# Mutating a minibinder against bacterial acylphosphatase

The target is a bacterial acylphosphatase: MERIRCTVHGRVQGVGFRYWTQKKATSLGLSGWVKNCSDGTVQLEATGLEEQLSDLVEALNEGPLFSKVTQVDCKRLQSSGATENEFLIND

The starting minibinder is: SPKIKKEIKEKAEKLLSEGDYSEYVQDNVREQAGFIVKNFIDNIEELKEFIEEAKKLLKKVKKEEESEEVEDEKIIAELVLPILKELLKKLQ

The two are predicted to dock like this:
């Protein structure tokens, strides 16, 4: 099990990005969370197998239809303390 | 404008009531309806540009033979476009 934190830049708020991410991550068997940030970005953390995490990151570079993703910054985290049982939308 | 925001949300709910849409589609459309007023109320030209972009994207997606994943995104776009147009009508 690995954990990543990603920050997604572009036209990514108000285009259904969080719901799209939740659906995608859930279909990949990932747990974690996604939220809108006050700086206009979308931030997420995801826990799961490396291949499924890689698939999520690849998908984040495209996003839902009305999004325009300009950059995805991801880093690997130490996964100790991760407790989510599903993939959640945080406010 | 709280009145315009309420009217746009009501348009979204009316459109959603006219079909049998998945929870994912409904949640996504409601979120976008909530942001549409915030994003465009003070910039009618940006709204017009986004509507033209949305039309082009929807036309492109309709030409492609569809997986189920793409179908949800197409349905969402087909619901969001009239909501954008409703806001444009109220701002003109």
């Amino acid at each position: 099990m690995e954990r990543i934190r990603c920050t997604v830049h572009g036209r990514v708020q108000g285009v259904g990005f969080r719901y799209w991410t939740q659906k995608k991550a859930t279909s990949l068997g990932l747990s974690g969370w996604v939220k809108n940030c006050s700086d206009g970005t979308v931030q997420l953390e995801a826990t799961g197998l490396e291949e499924q995490l890689s698939d999520l990151v690849e998908a984040l570079n495209e996003g839902p239809l009305f999004s325009k993703v300009t950059q995805v910054d991801c880093k690997r985290l130490q996964s100790s303390g991760a407790t989510e049982n599903e993939f959640l939308i945080n406010d | 404008s709280p009145k315009i925001k309420k009217e746009i949300k009501e348009k979204a709910e009316k459109l959603l009531s006219e079909g049998d849409y998945s929870e994912y589609v409904q949640d996504n459309v409601r979120e976008q309806a909530g942001f549409i007023v915030k994003n465009f109320i003070d910039n009618i030209e940006e709204l017009k540009e986004f509507i033209e972009e949305a039309k082009k994207l929807l036309k492109k997606v309709k030409k492609e033979e569809e997986s189920e994943e793409v179908e949800d995104e197409k349905i969402i776009a087909e619901l969001v476009l009239p909501i954008l147009k409703e806001l444009l009508k109220k701002l003109q």

All structures and binding effects described here are computed predictions, and none has been measured in an experiment.

## Trial 1: E53L

Glu53, on the binder's third helix, forms salt bridges with the target's Arg11 and Lys68. What happens when leucine takes its place?

The mutant ranks far lower than the starting design, which remains the parent sequence. Leu53 only grazes Arg11, and both salt bridges are gone. A hydrophobic side chain is probably a poor neighbour for these two charged residues.

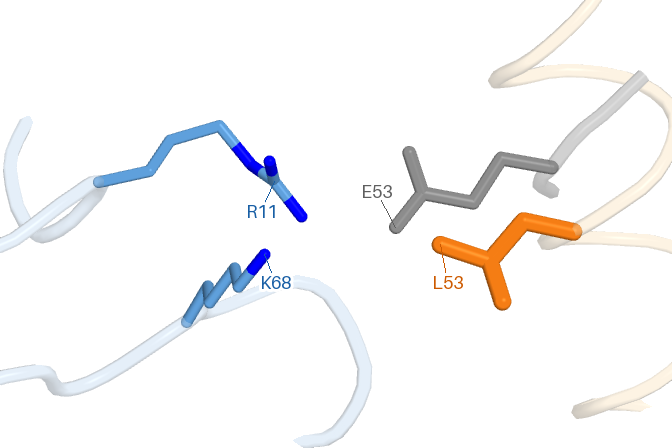
E53L is shown with the old side chain in gray, the new one in orange and the target's Arg11 and Lys68 in blue. Each close-up shows one of several predicted models, with close polar atoms joined by dashes; the text follows the consensus of the predictions, so the two can differ.

## Trial 2: N28M

Asn28, on the binder's second helix, hydrogen-bonds to the backbone of target Gly16. How does methionine fare here?

Predicted affinity decreases sharply. Met28 rests against Gly16 without the hydrogen bond, and extra packing by binder Glu31, Gln32 and Phe35 does not compensate. Methionine may be too long for a position so near the target's backbone.

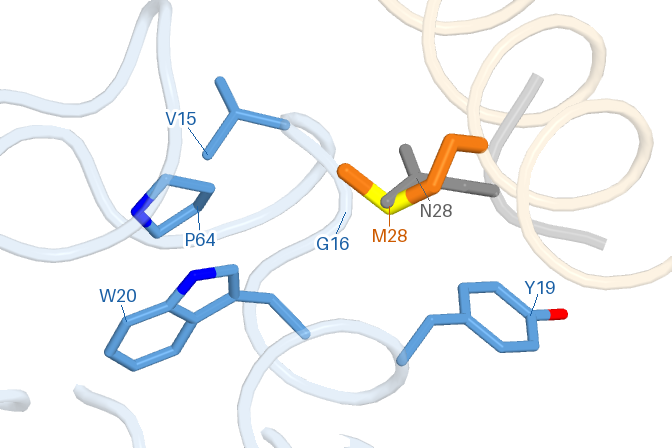
N28M is shown with target Val15, Gly16, Tyr19, Trp20 and Pro64.

## Trial 3: L57W

Leu57, on the binder's third helix, lies against the target loop residues Leu65 and Phe66. What does tryptophan do in its place?

It comes out far behind in the prediction. Trp57 touches only Leu65, binder Val61 and Ala77 lose their contacts with that loop, and binder Gln32 loses its hydrogen bond. The bulky ring seems to disturb the fit of the surrounding helices.

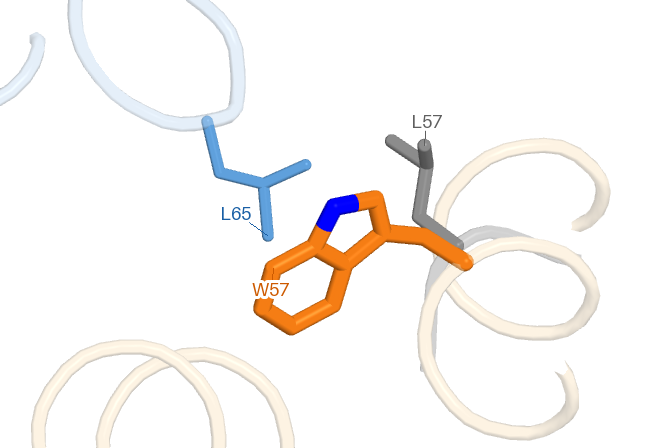
L57W is shown beside target Leu65, with the old binder superimposed on the new pose.

## Trial 4: E53A

What follows if binder Glu53, the partner of target Arg11 and Lys68, is trimmed to alanine?

The design ranks lower than the parent sequence. Ala53 makes no lasting contact with the target, and binder Leu57 loses touch with target Phe66. Alanine presumably lacks both the reach and the polarity to engage the basic side chains.

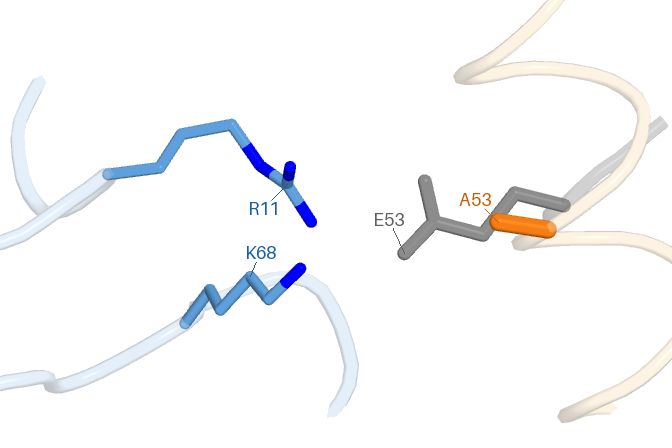
E53A is shown near target Arg11 and Lys68.

## Trial 5: N28V

Valine's side chain cannot make the hydrogen bond that binder Asn28 offers the backbone of target Gly16. How does this exchange turn out?

Predicted affinity increases, and N28V enters the parent sequence. Val28 nestles against target Gly16 and Tyr19. Binder Glu31 gains contact with target Gly14 and a hydrogen bond to the Val15 backbone, while binder Gln32 gives up its own bond to Val15 and reaches target Phe66. Binder Val61 leaves target Leu65. A compact hydrophobic group appears to fit well enough to outweigh these losses.

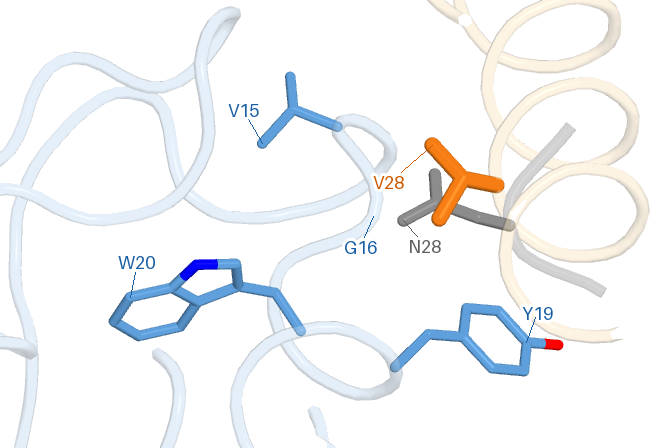
N28V is shown among target Val15, Gly16, Tyr19 and Trp20.

## Trial 6: E31M

Glu31, on the binder's second helix, forms a salt bridge with target Arg18, hydrogen-bonds to the backbone of Val15 and Gly16, and touches Gly14 and Tyr19. What is the effect of methionine?

The mutant falls far behind in the prediction. Met31 retains only the Tyr19 contact, and among other shifts, binder Glu53 loses its bridge to target Lys68. The carboxylate probably anchors this region by engaging backbone amides and arginine together, which methionine cannot do.

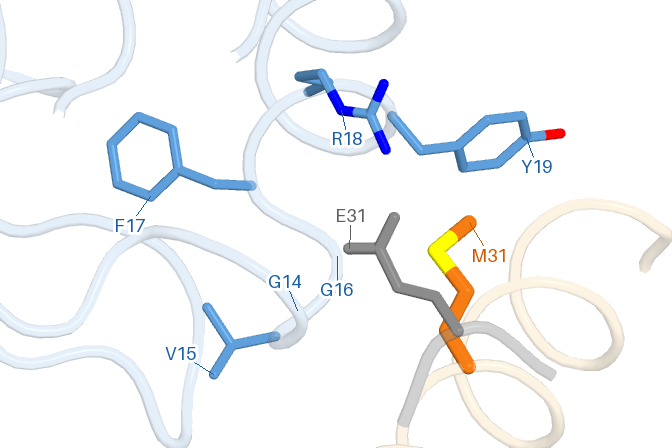
E31M is shown with the target stretch from Gly14 to Tyr19.

## Trial 7: E73K

Glu73, on the binder's fourth helix, leans on target Leu65 without forming a salt bridge. Does reversing its charge matter?

Predicted affinity decreases. Lys73 still touches Leu65, but binder Ile76 and Ala77 lose contact with target Phe66. The cost may therefore be indirect, arising from how the fourth helix sits on this loop.

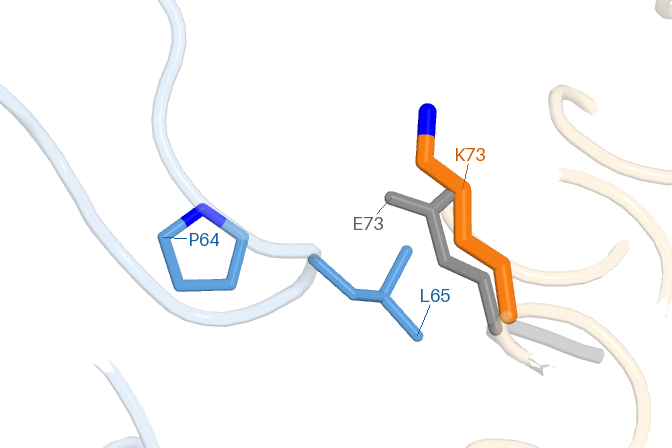
E73K is shown beside target Pro64 and Leu65.

## Trial 8: E31D

Binder Glu31 engages target Arg18, Tyr19 and the loop from Gly14 to Gly16. How does aspartate, with the same charge on a shorter side chain, compare?

It ranks lower. Asp31 keeps the salt bridge, the packing and the hydrogen bond to Gly16, but not the bond to Val15. Binder Val28 also loses target Tyr19, and binder Phe35 loses Val15. The penalty is milder than with methionine, suggesting that both charge and reach count.

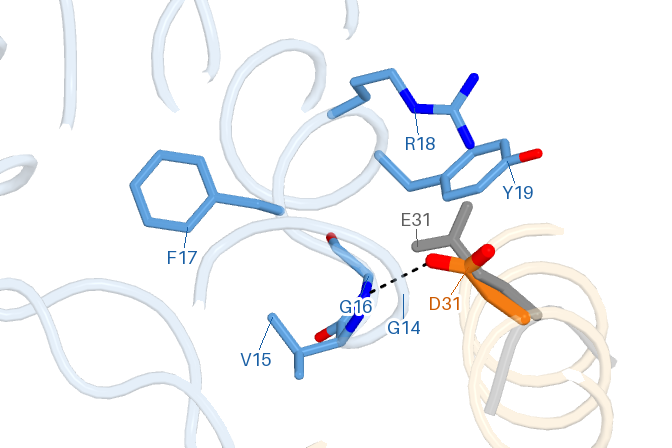
E31D is shown with target Gly14 through Tyr19, including Arg18.

## Trial 9: L79F

Leu79, on the binder's fourth helix, has no consistent contact with the target. What happens when it becomes phenylalanine?

The design ranks far lower, and no reliable binding arrangement is predicted. Interface contacts do not explain this, although the larger ring might disrupt the binder's own packing.

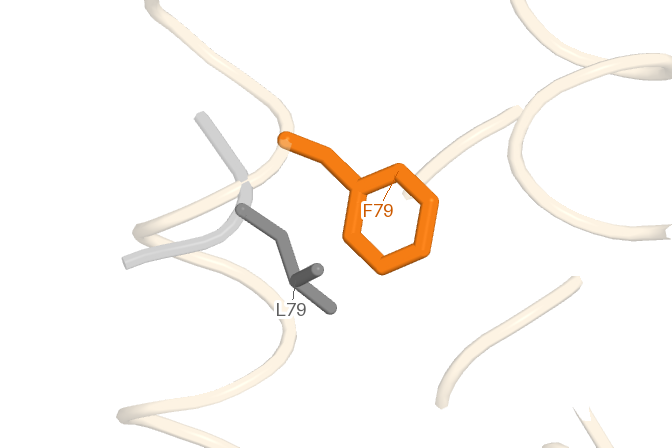
L79F is shown with no target residue near enough to draw.

## Trial 10: K5R + D27N

Lys5, on the binder's first helix, makes no stable target contact, while Asp27, on the second, rests against target Tyr19. What do arginine at 5 and asparagine at 27 do together?

The pair comes out ahead in the prediction, and both mutations are carried forward. Arg5 still has no stable target contact, and Asn27 still touches Tyr19. The contacts offer no explanation, and neither mutation can be credited alone.

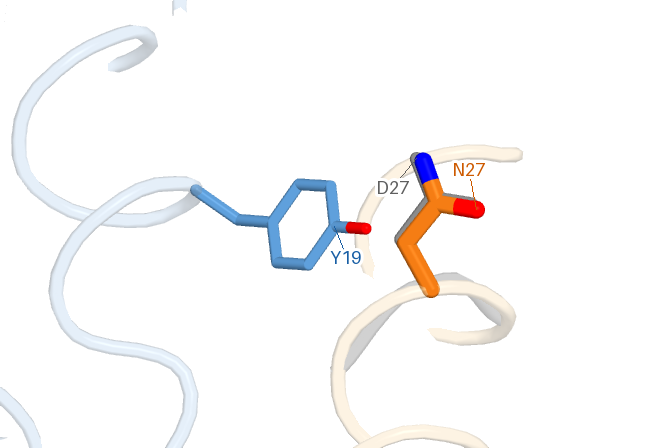
D27N is shown next to target Tyr19.

## Trial 11: Q32W

Gln32, on the binder's second helix, touches target Val15 and Phe66. How does tryptophan suit these hydrophobic neighbours?

Predicted affinity decreases steeply. Trp32 touches both and hydrogen-bonds to the Val15 backbone, but binder Glu31 loses its bond there. Binder Glu68 also loses a salt bridge to target Lys23, and binder Glu69 a hydrogen bond to target Trp20. Accommodating the large ring probably strains the rest of the interface.

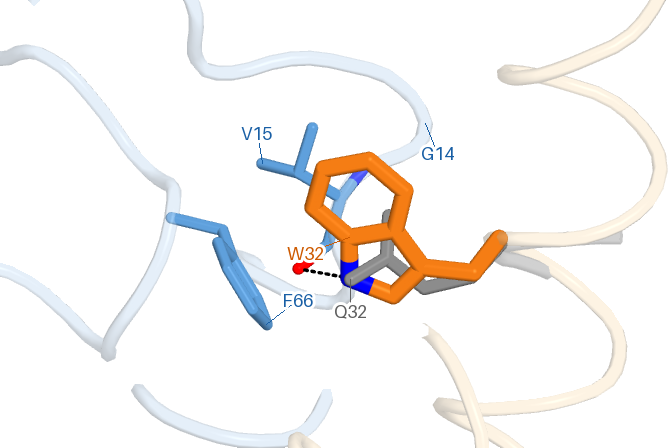
Q32W is shown with target Gly14, Val15 and Phe66.

## Trial 12: E69K

Glu69, on the binder's fourth helix, hydrogen-bonds to target Trp20 and forms a salt bridge with target Lys24. What does lysine do here?

It puts the design far behind in the prediction. Lys69 finds no steady partner, and the bridge between binder Glu68 and target Lys23 disappears too. The two target lysines likely repel the new positive charge.

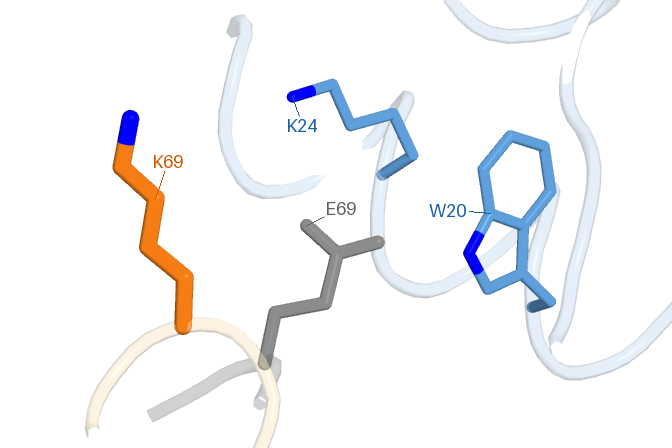
E69K is shown near target Trp20 and Lys24.

## Trial 13: V28M

Binder Val28 sits against target Gly16 and Tyr19. How does methionine perform at this position in the current parent sequence?

The mutant ranks far lower. Met28 keeps Gly16 but trades Tyr19 for target Pro64. Among the changes elsewhere, binder Glu31 and Glu69 lose their hydrogen bonds to target Val15 and Trp20, respectively. Together with trial 2, this suggests that hydrophobicity helps here only in a compact side chain.

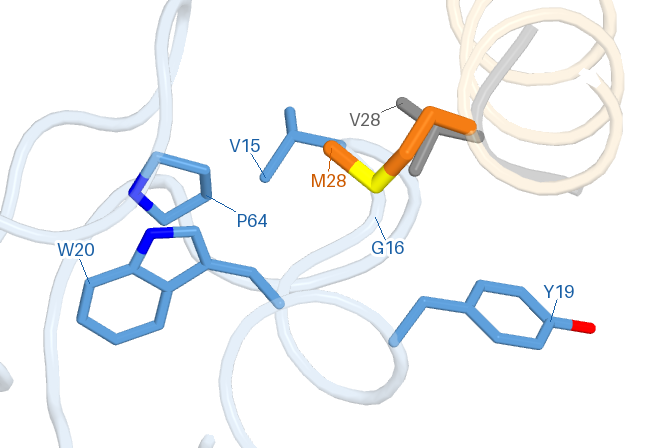
V28M is shown among target Val15, Gly16, Tyr19, Trp20 and Pro64.

## Trial 14: Q32L

Binder Gln32 contacts target Val15 and Phe66 without hydrogen-bonding to either. What comes of replacing it with leucine?

Predicted affinity increases, and Q32L joins the parent sequence. Leu32 touches the same two residues, and contacts elsewhere are unchanged. Leucine probably matches these nonpolar surfaces better than an amide does, without the bulk of tryptophan.

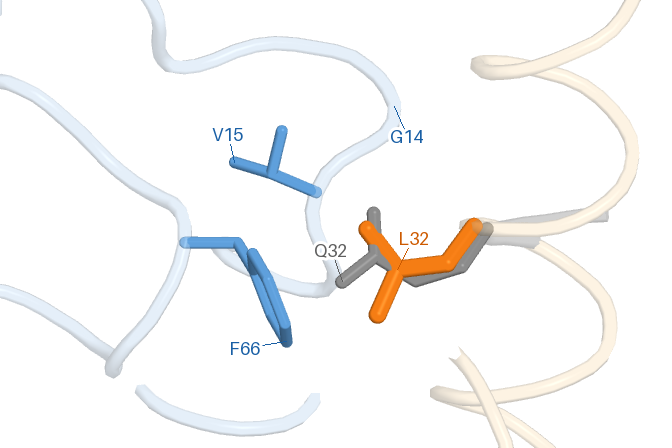
Q32L is shown beside target Gly14, Val15 and Phe66.

## Trial 15: F35I + A54R

Phe35, on the binder's second helix, covers target Arg11, Gly14 and Val15, while Ala54, on the third, meets target Phe66. How does the design respond to isoleucine at 35 and arginine at 54?

It comes out far behind in the prediction, and the binder can no longer be placed on the target with confidence. Arginine may crowd Phe66, or isoleucine may fail to replace the broad aromatic surface, but the two effects cannot be separated.

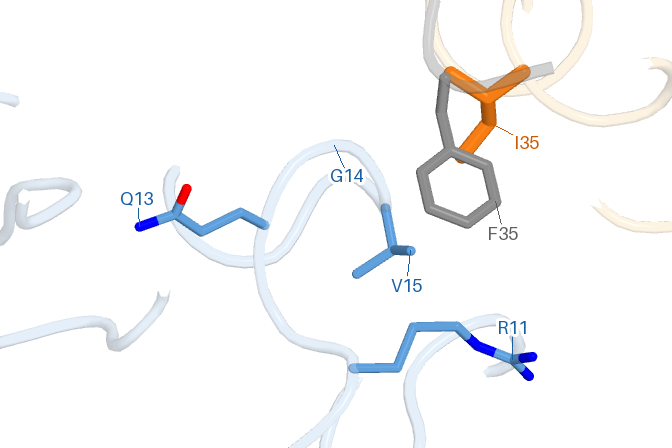
F35I is shown with target Arg11, Gln13, Gly14 and Val15.

## Trial 16: Y24M

Tyr24, on the binder's second helix, lies against Tyr19, Trp20 and Lys23 on a target helix. What changes with methionine?

Predicted affinity decreases. Met24 reaches Tyr19 and Lys23 but no longer Trp20. A flat ring likely spans this aromatic patch better than a narrow, flexible chain.

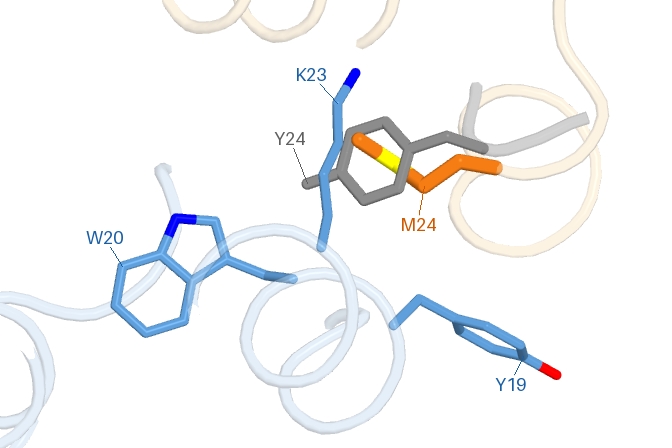
Y24M is shown against target Tyr19, Trp20 and Lys23.

## Trial 17: N27M

Binder Asn27 touches only Tyr19 on the target. Does methionine alter the outlook?

The mutant ranks about level with the parent sequence, so Asn27 stays. Met27 makes the same contact, which suggests that this position tolerates both polar and nonpolar side chains.

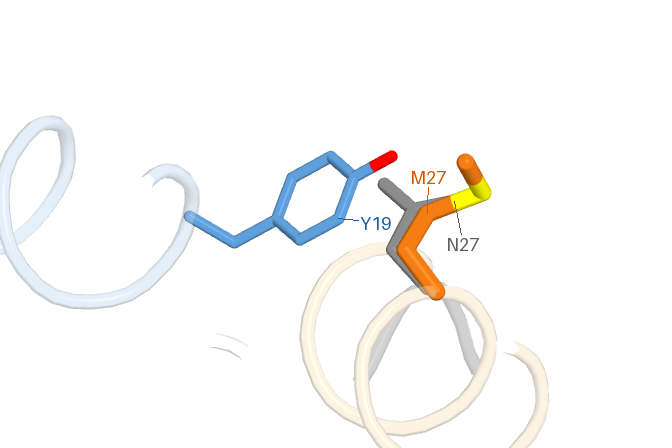
N27M is shown beside target Tyr19.

## Trial 18: E53Q

In the current parent sequence, binder Glu53 forms a salt bridge with target Arg11 alone. What happens with glutamine, similar in shape but uncharged?

Predicted affinity is essentially unchanged, and Glu53 is retained. Gln53 merely brushes target Arg11 and Lys68. Since leucine and alanine both rank lower, a long polar side chain may matter more than the charge itself, although those trials use an earlier parent sequence.

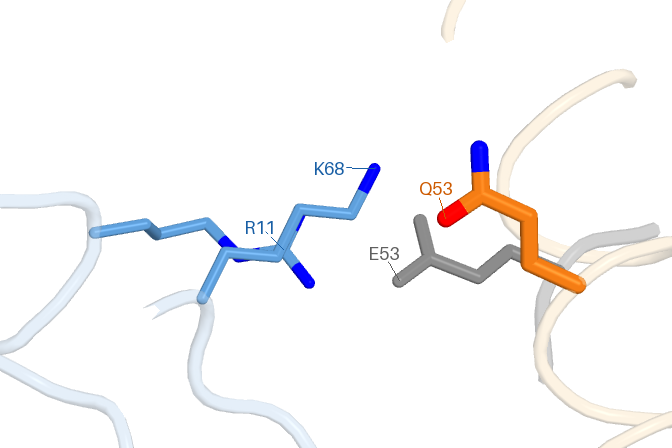
E53Q is shown with target Arg11 and Lys68.

## The final design

The best design is the one from trial 14. It carries K5R + D27N + N28V + Q32L, ranks far higher than the start and has a confidently predicted interface.

Its sequence is: SPKIRKEIKEKAEKLLSEGDYSEYVQNVVRELAGFIVKNFIDNIEELKEFIEEAKKLLKKVKKEEESEEVEDEKIIAELVLPILKELLKKLQ

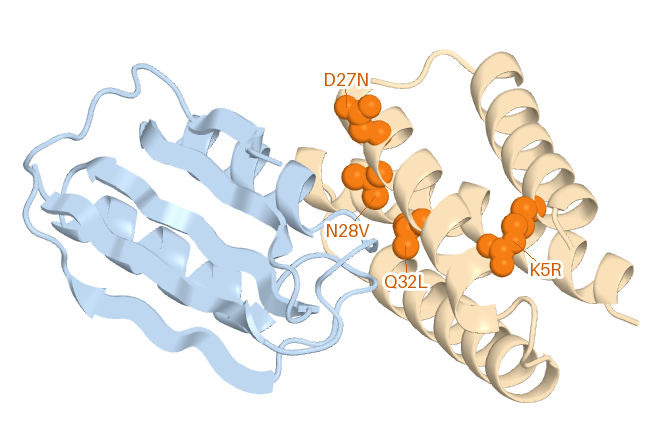
The final complex is shown with the target in pale blue, the binder in pale orange and the side chains that differ from the start as orange spheres.

## What this target wants from a binder

The predictions favor modestly sized hydrophobic side chains against the target's two loops, one bearing Val15 and Gly16 and the other Leu65 and Phe66. On the binder, that means valine at 28 and leucine at 32 and 57. Binder Phe50, Ala54, Ile76, Ala77 and Val80 complete the modelled packing around target Phe66, and binder Phe35 covers the other loop, though none is tested alone. An aromatic ring is favored at binder position 24, facing target Tyr19 and Trp20, whereas position 27 is more permissive.

Around this packing, the predictions favor acidic or polar partners for the target's basic residues. Binder position 31 does best with glutamate, which reaches both target Arg18 and the nearby loop backbone. Binder Glu69, alongside Glu68 and Asp72, complements target Lys23 and Lys24. At binder position 53, facing target Arg11, glutamate and glutamine serve about equally.

The binder changes that the predictions disfavor are methionine at 24 or 28, tryptophan at 32 or 57, a shorter or uncharged residue at 31, a nonpolar one at 53, lysine at 69 or 73, and the pair F35I + A54R. Phenylalanine at 79 is also costly, so a position with no steady target contact should not be assumed free to change.